Reading nanobody edits against ribonuclease VapC

The target is the bacterial ribonuclease VapC: MILVDTSVWIDVFRRQHPLDLESLVPFDEIVVCLPVVQEILQGIGDESSYRVARNALLAMPTIESSMDDGVFLEAAQLFRAARRAGLTVRSSIECLIAACALRHDIPVLHSDRDFTALAKISALKAQRVRPSRSS

The starting binder is a nanobody, numbered sequentially along its chain: QVQLQESGGGLVQPGSSLRLSCAASGFTFDKYYMHWVRQAPGKGPEWVSIITRSGGTTNYATSVKGRFSISRDNPSKTLYLQMNSLRPEDSAVYYCARQAPLFDDDGYPLSFIDYRGQGTQVTVSS

This is the structural model for those sequences.
């Protein structure tokens, strides 16, 4: 299983040169977490599209679907550990996504340097997506 | 121009099966994830199913999982929905839909669904 971060979903659903996710990961191994679902949905303004996207995303396999205080406390510790190591993490939501992945011992597929930084100070498995070659 | 044409709906009894078809034209069909969406009178649209570009992976709304099967034939540019064990709550207009870009190249939101046709009516009555 692999947790696909919002940064990858943005690249997959981009208008020009969309990332071919199926070529990188078997689609049936993909999971989401609620913070990723929130980040995708909050960008959709059209109500019809929002309702369809919400239902489609929530039908995906979801880890940490209960989001108890343990995941939030682990996310806080990740942020604190990164700061103590002199690393910049620009958003607390990446720490929450990383905590979801850590608690299930699964890798995060991403195109956001914050996950690379978090992997330096934790057991997080972070796989960075490289841009498609021009063709 | 992009066109999607649904067919195969009808009036059936509970427990029946139907097979919906969607003929696609005007775009490179095998480059797009495809969906089925349904809309009952007085309700908002409800997502039903998705299929990957190759057809190798599918997913379903929990309300239809185990009863419905999505498939595609890329050479003929056709999307299908096999509906088994139909229930009255499955009554709706069914639309096929092409996956739209969610974001433009600058990161601004677009829509989830790019195009859908006029739909095909499925009515399951006692």

Every structure and binding outcome here comes from prediction, and none from measurement.

How does F112L, in the binder's CDR3 loop, affect recognition of the target?

Result: Predicted recognition suffers greatly. In the starting design, F112 lies against the target's helical residues S49, V52, A53 and A56, with a backbone hydrogen bond to S49. With leucine, the binder cannot be placed reliably. Leucine is also hydrophobic, so the size or flat shape of the ring probably matters. The starting design remains the current lead.

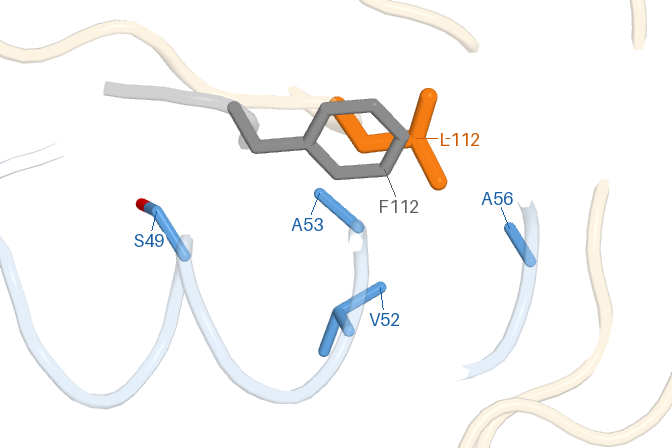
F112L is shown beside target S49, V52, A53 and A56, with the old side chain gray, the new one orange and the target's residues blue. Dashes in these pictures mark polar contacts in a single prediction; only those that persist from model to model count as bonds in the text.

Assume F112N is introduced instead. Is binding predicted to drop?

Result: Yes, it is predicted to drop steeply. Again no dependable binding arrangement emerges. Small, polar asparagine seems a poor substitute for a ring that covers a mostly nonpolar stretch of target helix.

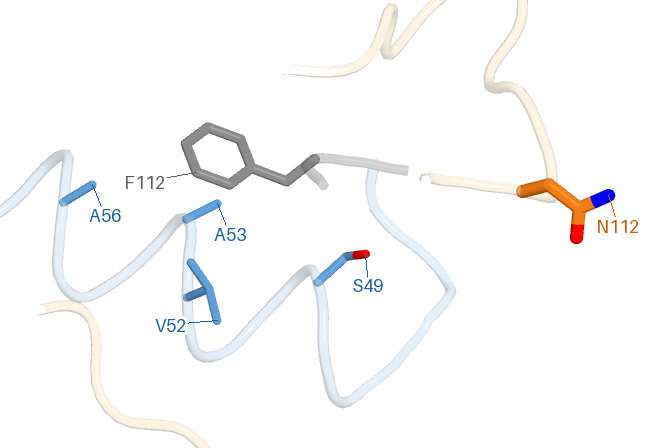
F112N is laid onto the earlier design's pose, beside target S49, V52, A53 and A56.

Does D105S, also in CDR3, make a better or a worse binder?

Result: Neither; predicted binding stays comparable. Binder D105 touches target Q16 and hydrogen bonds to its backbone, whereas serine makes no lasting contact. That bond appears to contribute little, perhaps because water can replace it. The edit is not kept.

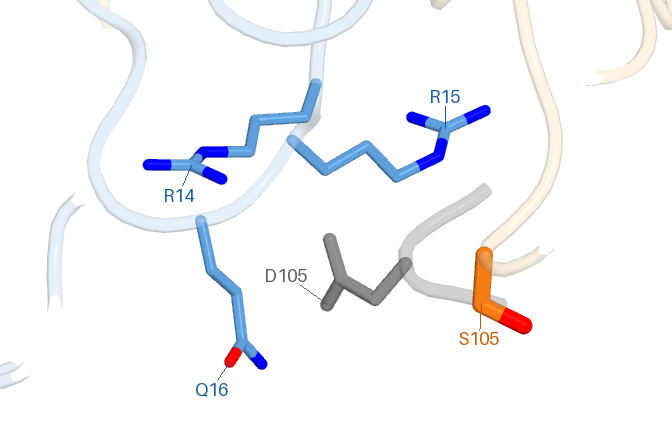
D105S is shown with target R14, R15 and Q16.

What does Y33V, in CDR1, do to recognition?

Result: Predicted recognition suffers badly. Binder Y33 rests against target F27, one aromatic ring on another, and the valine mutant has no clear position on the target. A short, branched side chain probably cannot span the same gap.

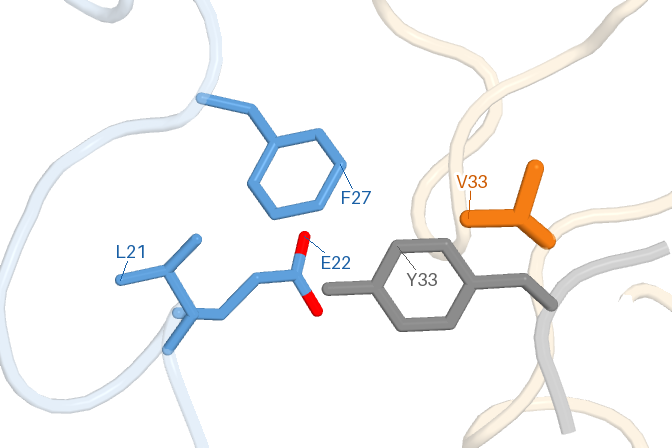
Y33V is shown with target L21, E22 and F27.

Suppose CDR2 carries S54Y. Is binding expected to weaken?

Result: Yes, it is expected to weaken. The hydroxyl of binder S54 hydrogen bonds to target E22. Tyrosine has a hydroxyl too, but at the far end of a bulky ring that may not fit here. The mutant's placement is too uncertain to confirm that.

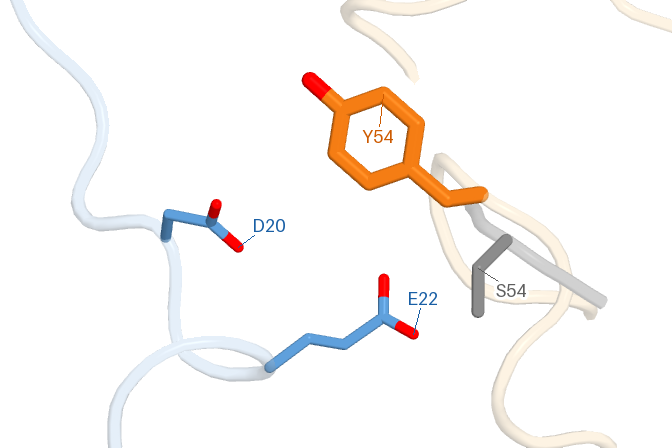
S54Y is shown with target D20 and E22.

Is the binder better or worse with T52R, in the same loop?

Result: It is predicted to be far worse. Binder T52 hydrogen bonds to target E22 and sits against both E22 and F27. Arginine could in principle pair with the glutamate, yet the model finds no trustworthy complex. A long, charged chain may be hard to accommodate beside that phenylalanine.

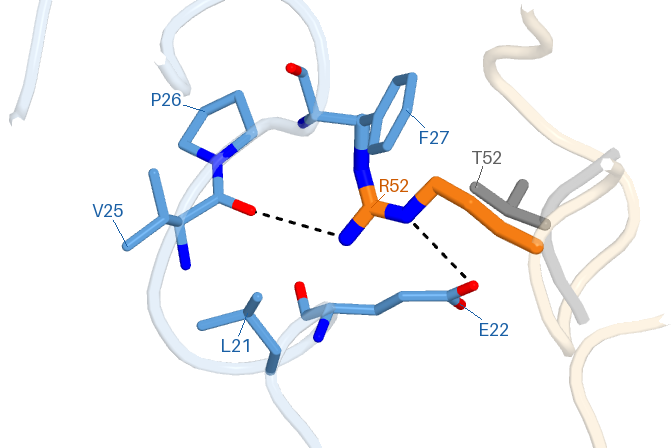
T52R is shown with target L21, E22, V25, P26 and F27.

How does recognition respond to T52I together with the CDR3 edit Y108T?

Result: Predicted recognition improves. Binder I52 gives up the hydrogen bond but still touches target E22 and F27, while position 108 has no consistent contact before or after. Binder F103 also gains a backbone-to-backbone hydrogen bond with target F13. Isoleucine plausibly suits the neighbouring ring of target F27, but neither edit is tested alone, so neither can take the credit. This mutant becomes the current lead.

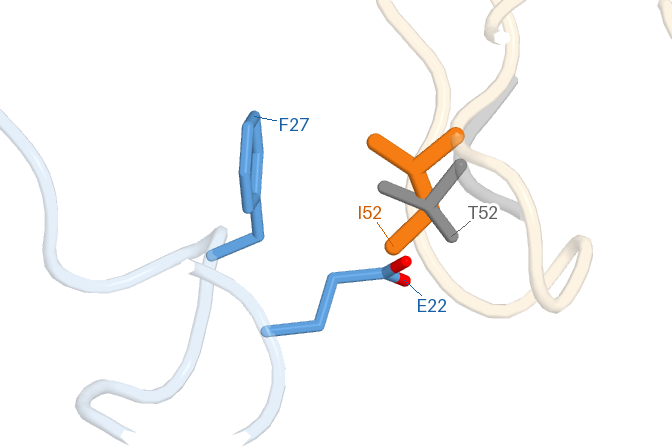
T52I is shown with target E22 and F27.

Assume A100G is added in CDR3. Is binding predicted to drop?

Result: No, it is predicted to rise sharply. Alanine and glycine both only graze target F13, and the changes appear elsewhere. Binder L102 now reaches target I10 and I40, and binder Y33 reaches target V12, although the backbone bond from binder F103 is lost. Glycine permits backbone shapes that alanine disfavours, which may let the loop settle more closely into this hydrophobic surface. The edit joins the current lead.

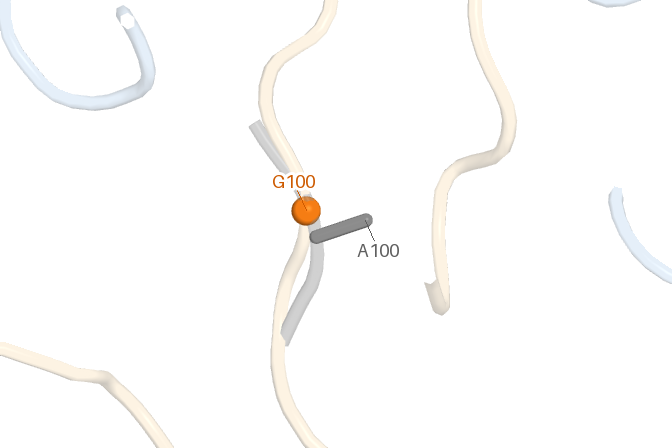
A100G is shown in close-up, with no target residue near enough to be drawn.

What effect does S54T have on recognition?

Result: Predicted recognition suffers greatly. In the current lead, S54 hydrogen bonds to target E22 through both backbone and side chain, but threonine scarcely reaches it. The contacts of binder Y33 with target V12 and binder L102 with target I10 also disappear. One extra methyl group may be enough to disturb a close fit.

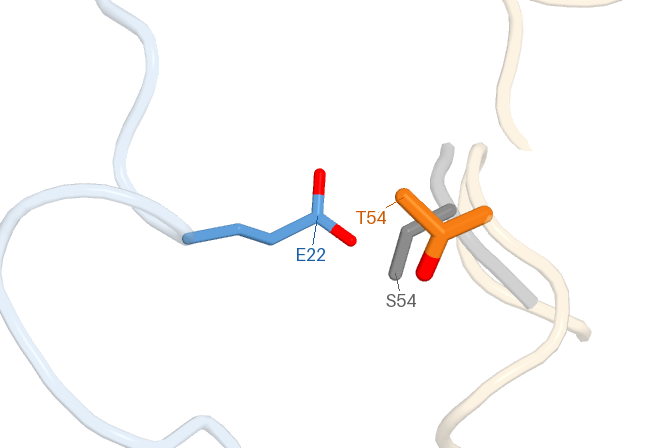
S54T is shown with target E22.

Suppose Y33T is made in the current lead. Is binding expected to fall?

Result: Yes, it is expected to fall a long way. Binder Y33 by now touches target V12, F13 and F27, and with threonine the binder has no convincing placement. As with valine, the likely problem is the missing ring, for which a hydroxyl does not compensate.

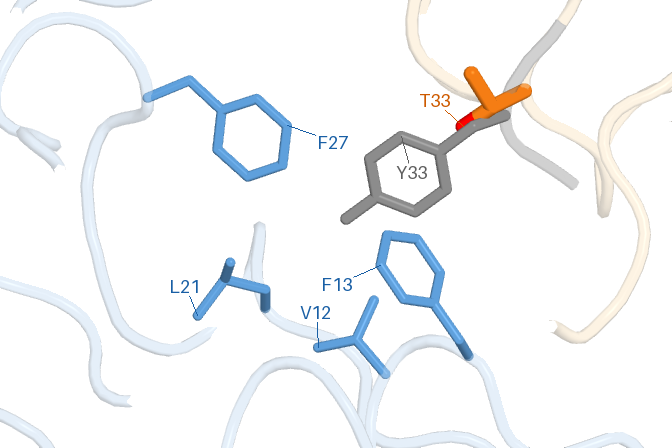
Y33T is shown with target V12, F13, L21 and F27.

Does T57Y, in CDR2, give a better or a worse binder?

Result: A better binder, by prediction. Binder T57 touches target F27, and tyrosine keeps that contact while extending to target D28. The larger ring may cover this part of the helix more fully. T57Y is carried forward in the current lead.

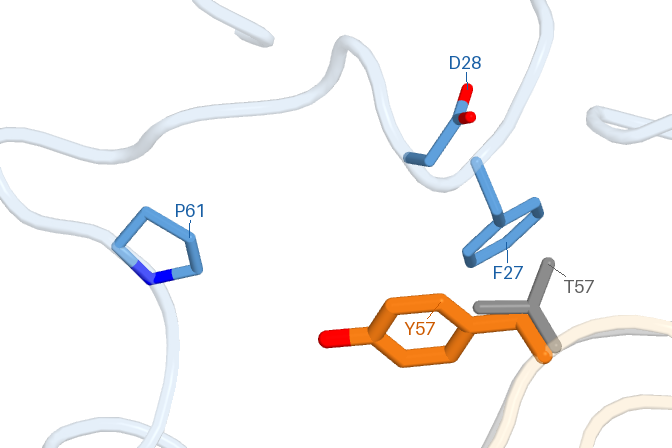
T57Y is shown with target F27, D28 and P61.

How do Y57K and the CDR3 edit D104Q together affect recognition?

Result: Predicted recognition looks essentially the same. Binder K57 retains target F27 but loses D28, and position 104 loses its faint contact with target R15. Binder R53 trades its salt bridge with target D20 for a hydrogen bond to the backbone of target L19, and binder L110 gains a backbone bond with target G43. Meanwhile, binder R98 approaches the like-charged target R15, and binder N59 and P101 no longer lean on target A59 and R14, respectively. Gains and losses may cancel, and neither edit is kept.

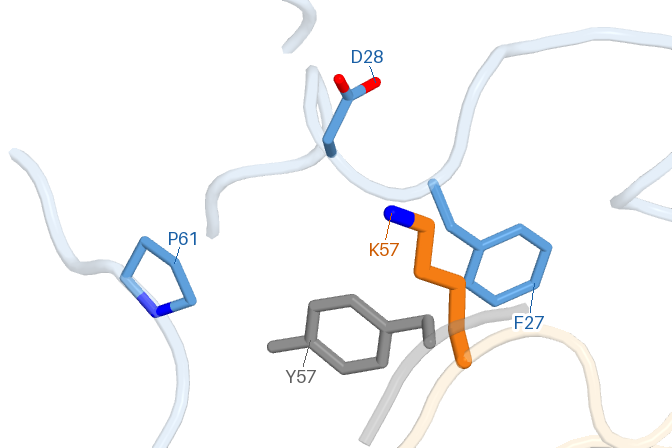
Y57K is shown with target F27, D28 and P61.

Assume R53P is introduced in CDR2. Is binding predicted to drop?

Result: No, it is predicted to stay level. Binder R53 forms a salt bridge with target D20, while proline finds no regular partner, and binder N59 eases away from target A59. The salt bridge seems dispensable, as charge pairs exposed to water often are. The current lead keeps R53.

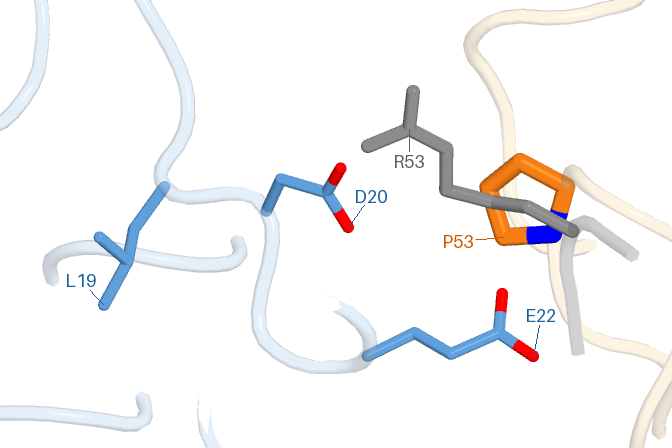
R53P is shown with target L19, D20 and E22.

Would S54D leave the binder better or worse?

Result: Worse, according to the prediction. Aspartate loses the serine's hydrogen bonds to target E22, probably because two negative charges repel. That glutamate instead engages binder Y33 and R53, and Y33 lets go of target V12. Taken with tyrosine and threonine, this suggests that position 54 needs a very small, neutral hydrogen bond donor.

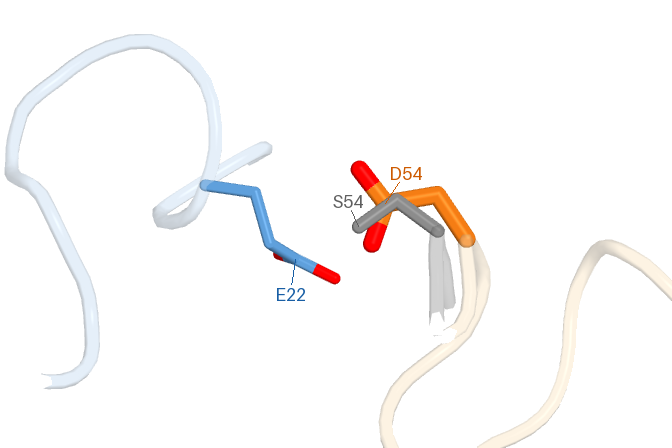
S54D is shown with target E22.

What happens to recognition with I52K?

Result: Predicted recognition suffers severely. Binder I52 nestles against target E22 and F27, but the lysine mutant yields no reliable complex. Lysine echoes arginine here: a nearby glutamate is apparently not enough to make a long, positive side chain welcome.

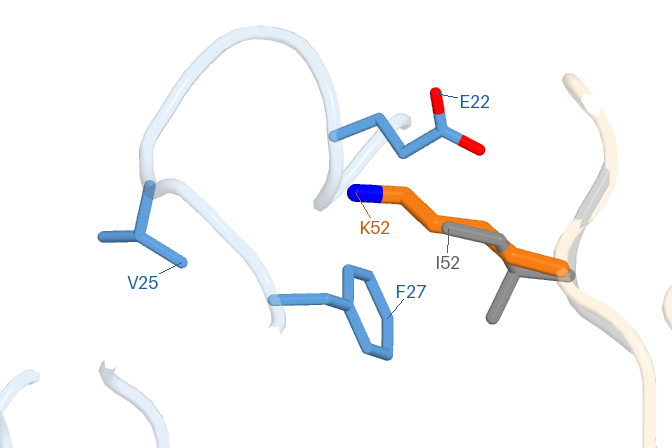
I52K is laid onto the earlier design's pose, beside target E22, V25 and F27.

Suppose CDR3 carries L102H. Is binding expected to weaken?

Result: Yes, it is expected to weaken. Binder L102 sits among target W9, I10, F13 and I40. Histidine keeps the backbone bond with F13, touches F13, I40 and I44, and adds a hydrogen bond to the backbone of I40, but loses W9 and I10. Binder Y33, P45 and F112 also lose target V12, V52 and A56, respectively, although binder D105 picks up target Q16. The new polar bond seems not to repay the lost hydrophobic contact.

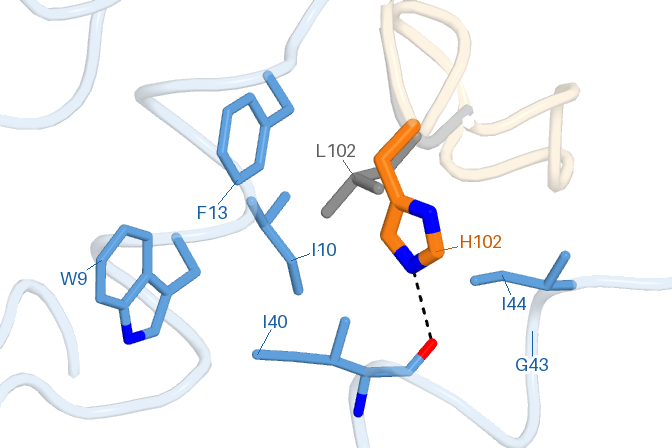
L102H is shown with target W9, I10, F13, I40, G43 and I44.

Does I113L, in CDR3, make a better or a worse binder?

Result: It is predicted to be a better binder. Both side chains touch target V52, but with leucine, binder L110 and S111 gain backbone hydrogen bonds to target G45 and S49, respectively. The salt bridge from binder R53 to target D20 becomes a simple contact, while binder Y57 loses target D28 and binder P101 loses target R14. Moving the side chain's branch point may let the adjoining backbone lie more favourably. This mutant becomes the current lead.

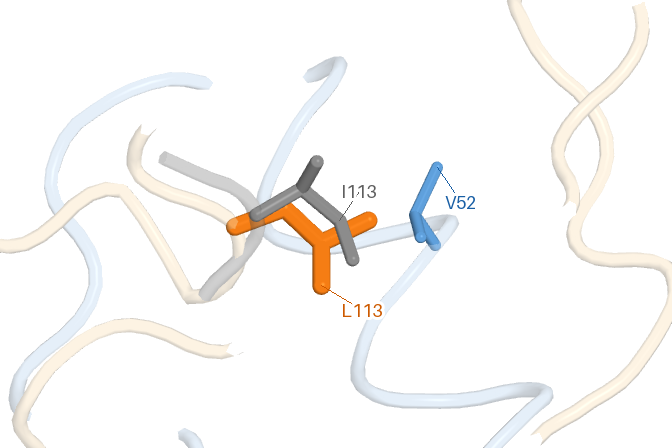
I113L is shown with target V52.

The best design overall carries T52I, T57Y, A100G, Y108T and I113L. Its interface is modelled with confidence, and it is predicted to bind far better than the start.

Its sequence is: QVQLQESGGGLVQPGSSLRLSCAASGFTFDKYYMHWVRQAPGKGPEWVSIIIRSGGYTNYATSVKGRFSISRDNPSKTLYLQMNSLRPEDSAVYYCARQGPLFDDDGTPLSFLDYRGQGTQVTVSS

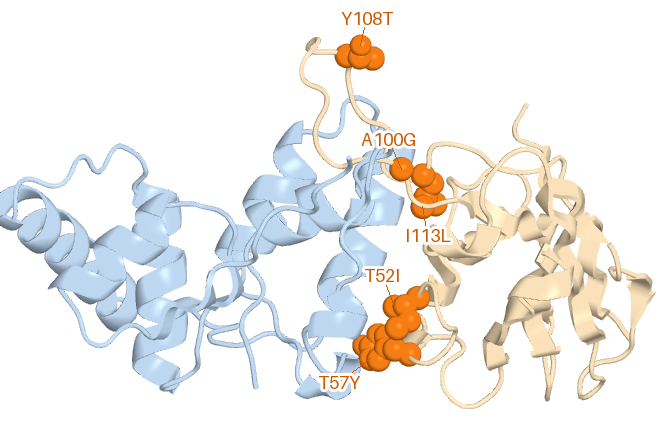
The whole final complex is shown with the target pale blue, the binder pale orange and the side chains that differ from the start as orange spheres.

What, then, does VapC want from a binder? The predictions favour well-fitted hydrophobic side chains: tyrosine at binder position 33 against target V12, F13 and F27, leucine at 102 among target W9, I10, F13 and I40, and phenylalanine at 112 against target I44, A53 and A56. Leucine at 113 meets target V52, as do the binder's framework residues V37, P45 and W47, which no mutant tests. Glycine is strongly favoured over alanine at 100, probably because it helps its neighbours fit.

In CDR2, the predictions favour serine at 54 to hydrogen bond with target E22, and a compact, uncharged residue at 52 and tyrosine at 57 beside target F27, though lysine at 57 does comparably when paired with D104Q. The polar contacts of binder R53 and D105 appear optional. The changes to avoid, on these predictions, are smaller side chains at 33 or 112, long positive ones at 52, added bulk or negative charge at 54, and a polar ring at 102.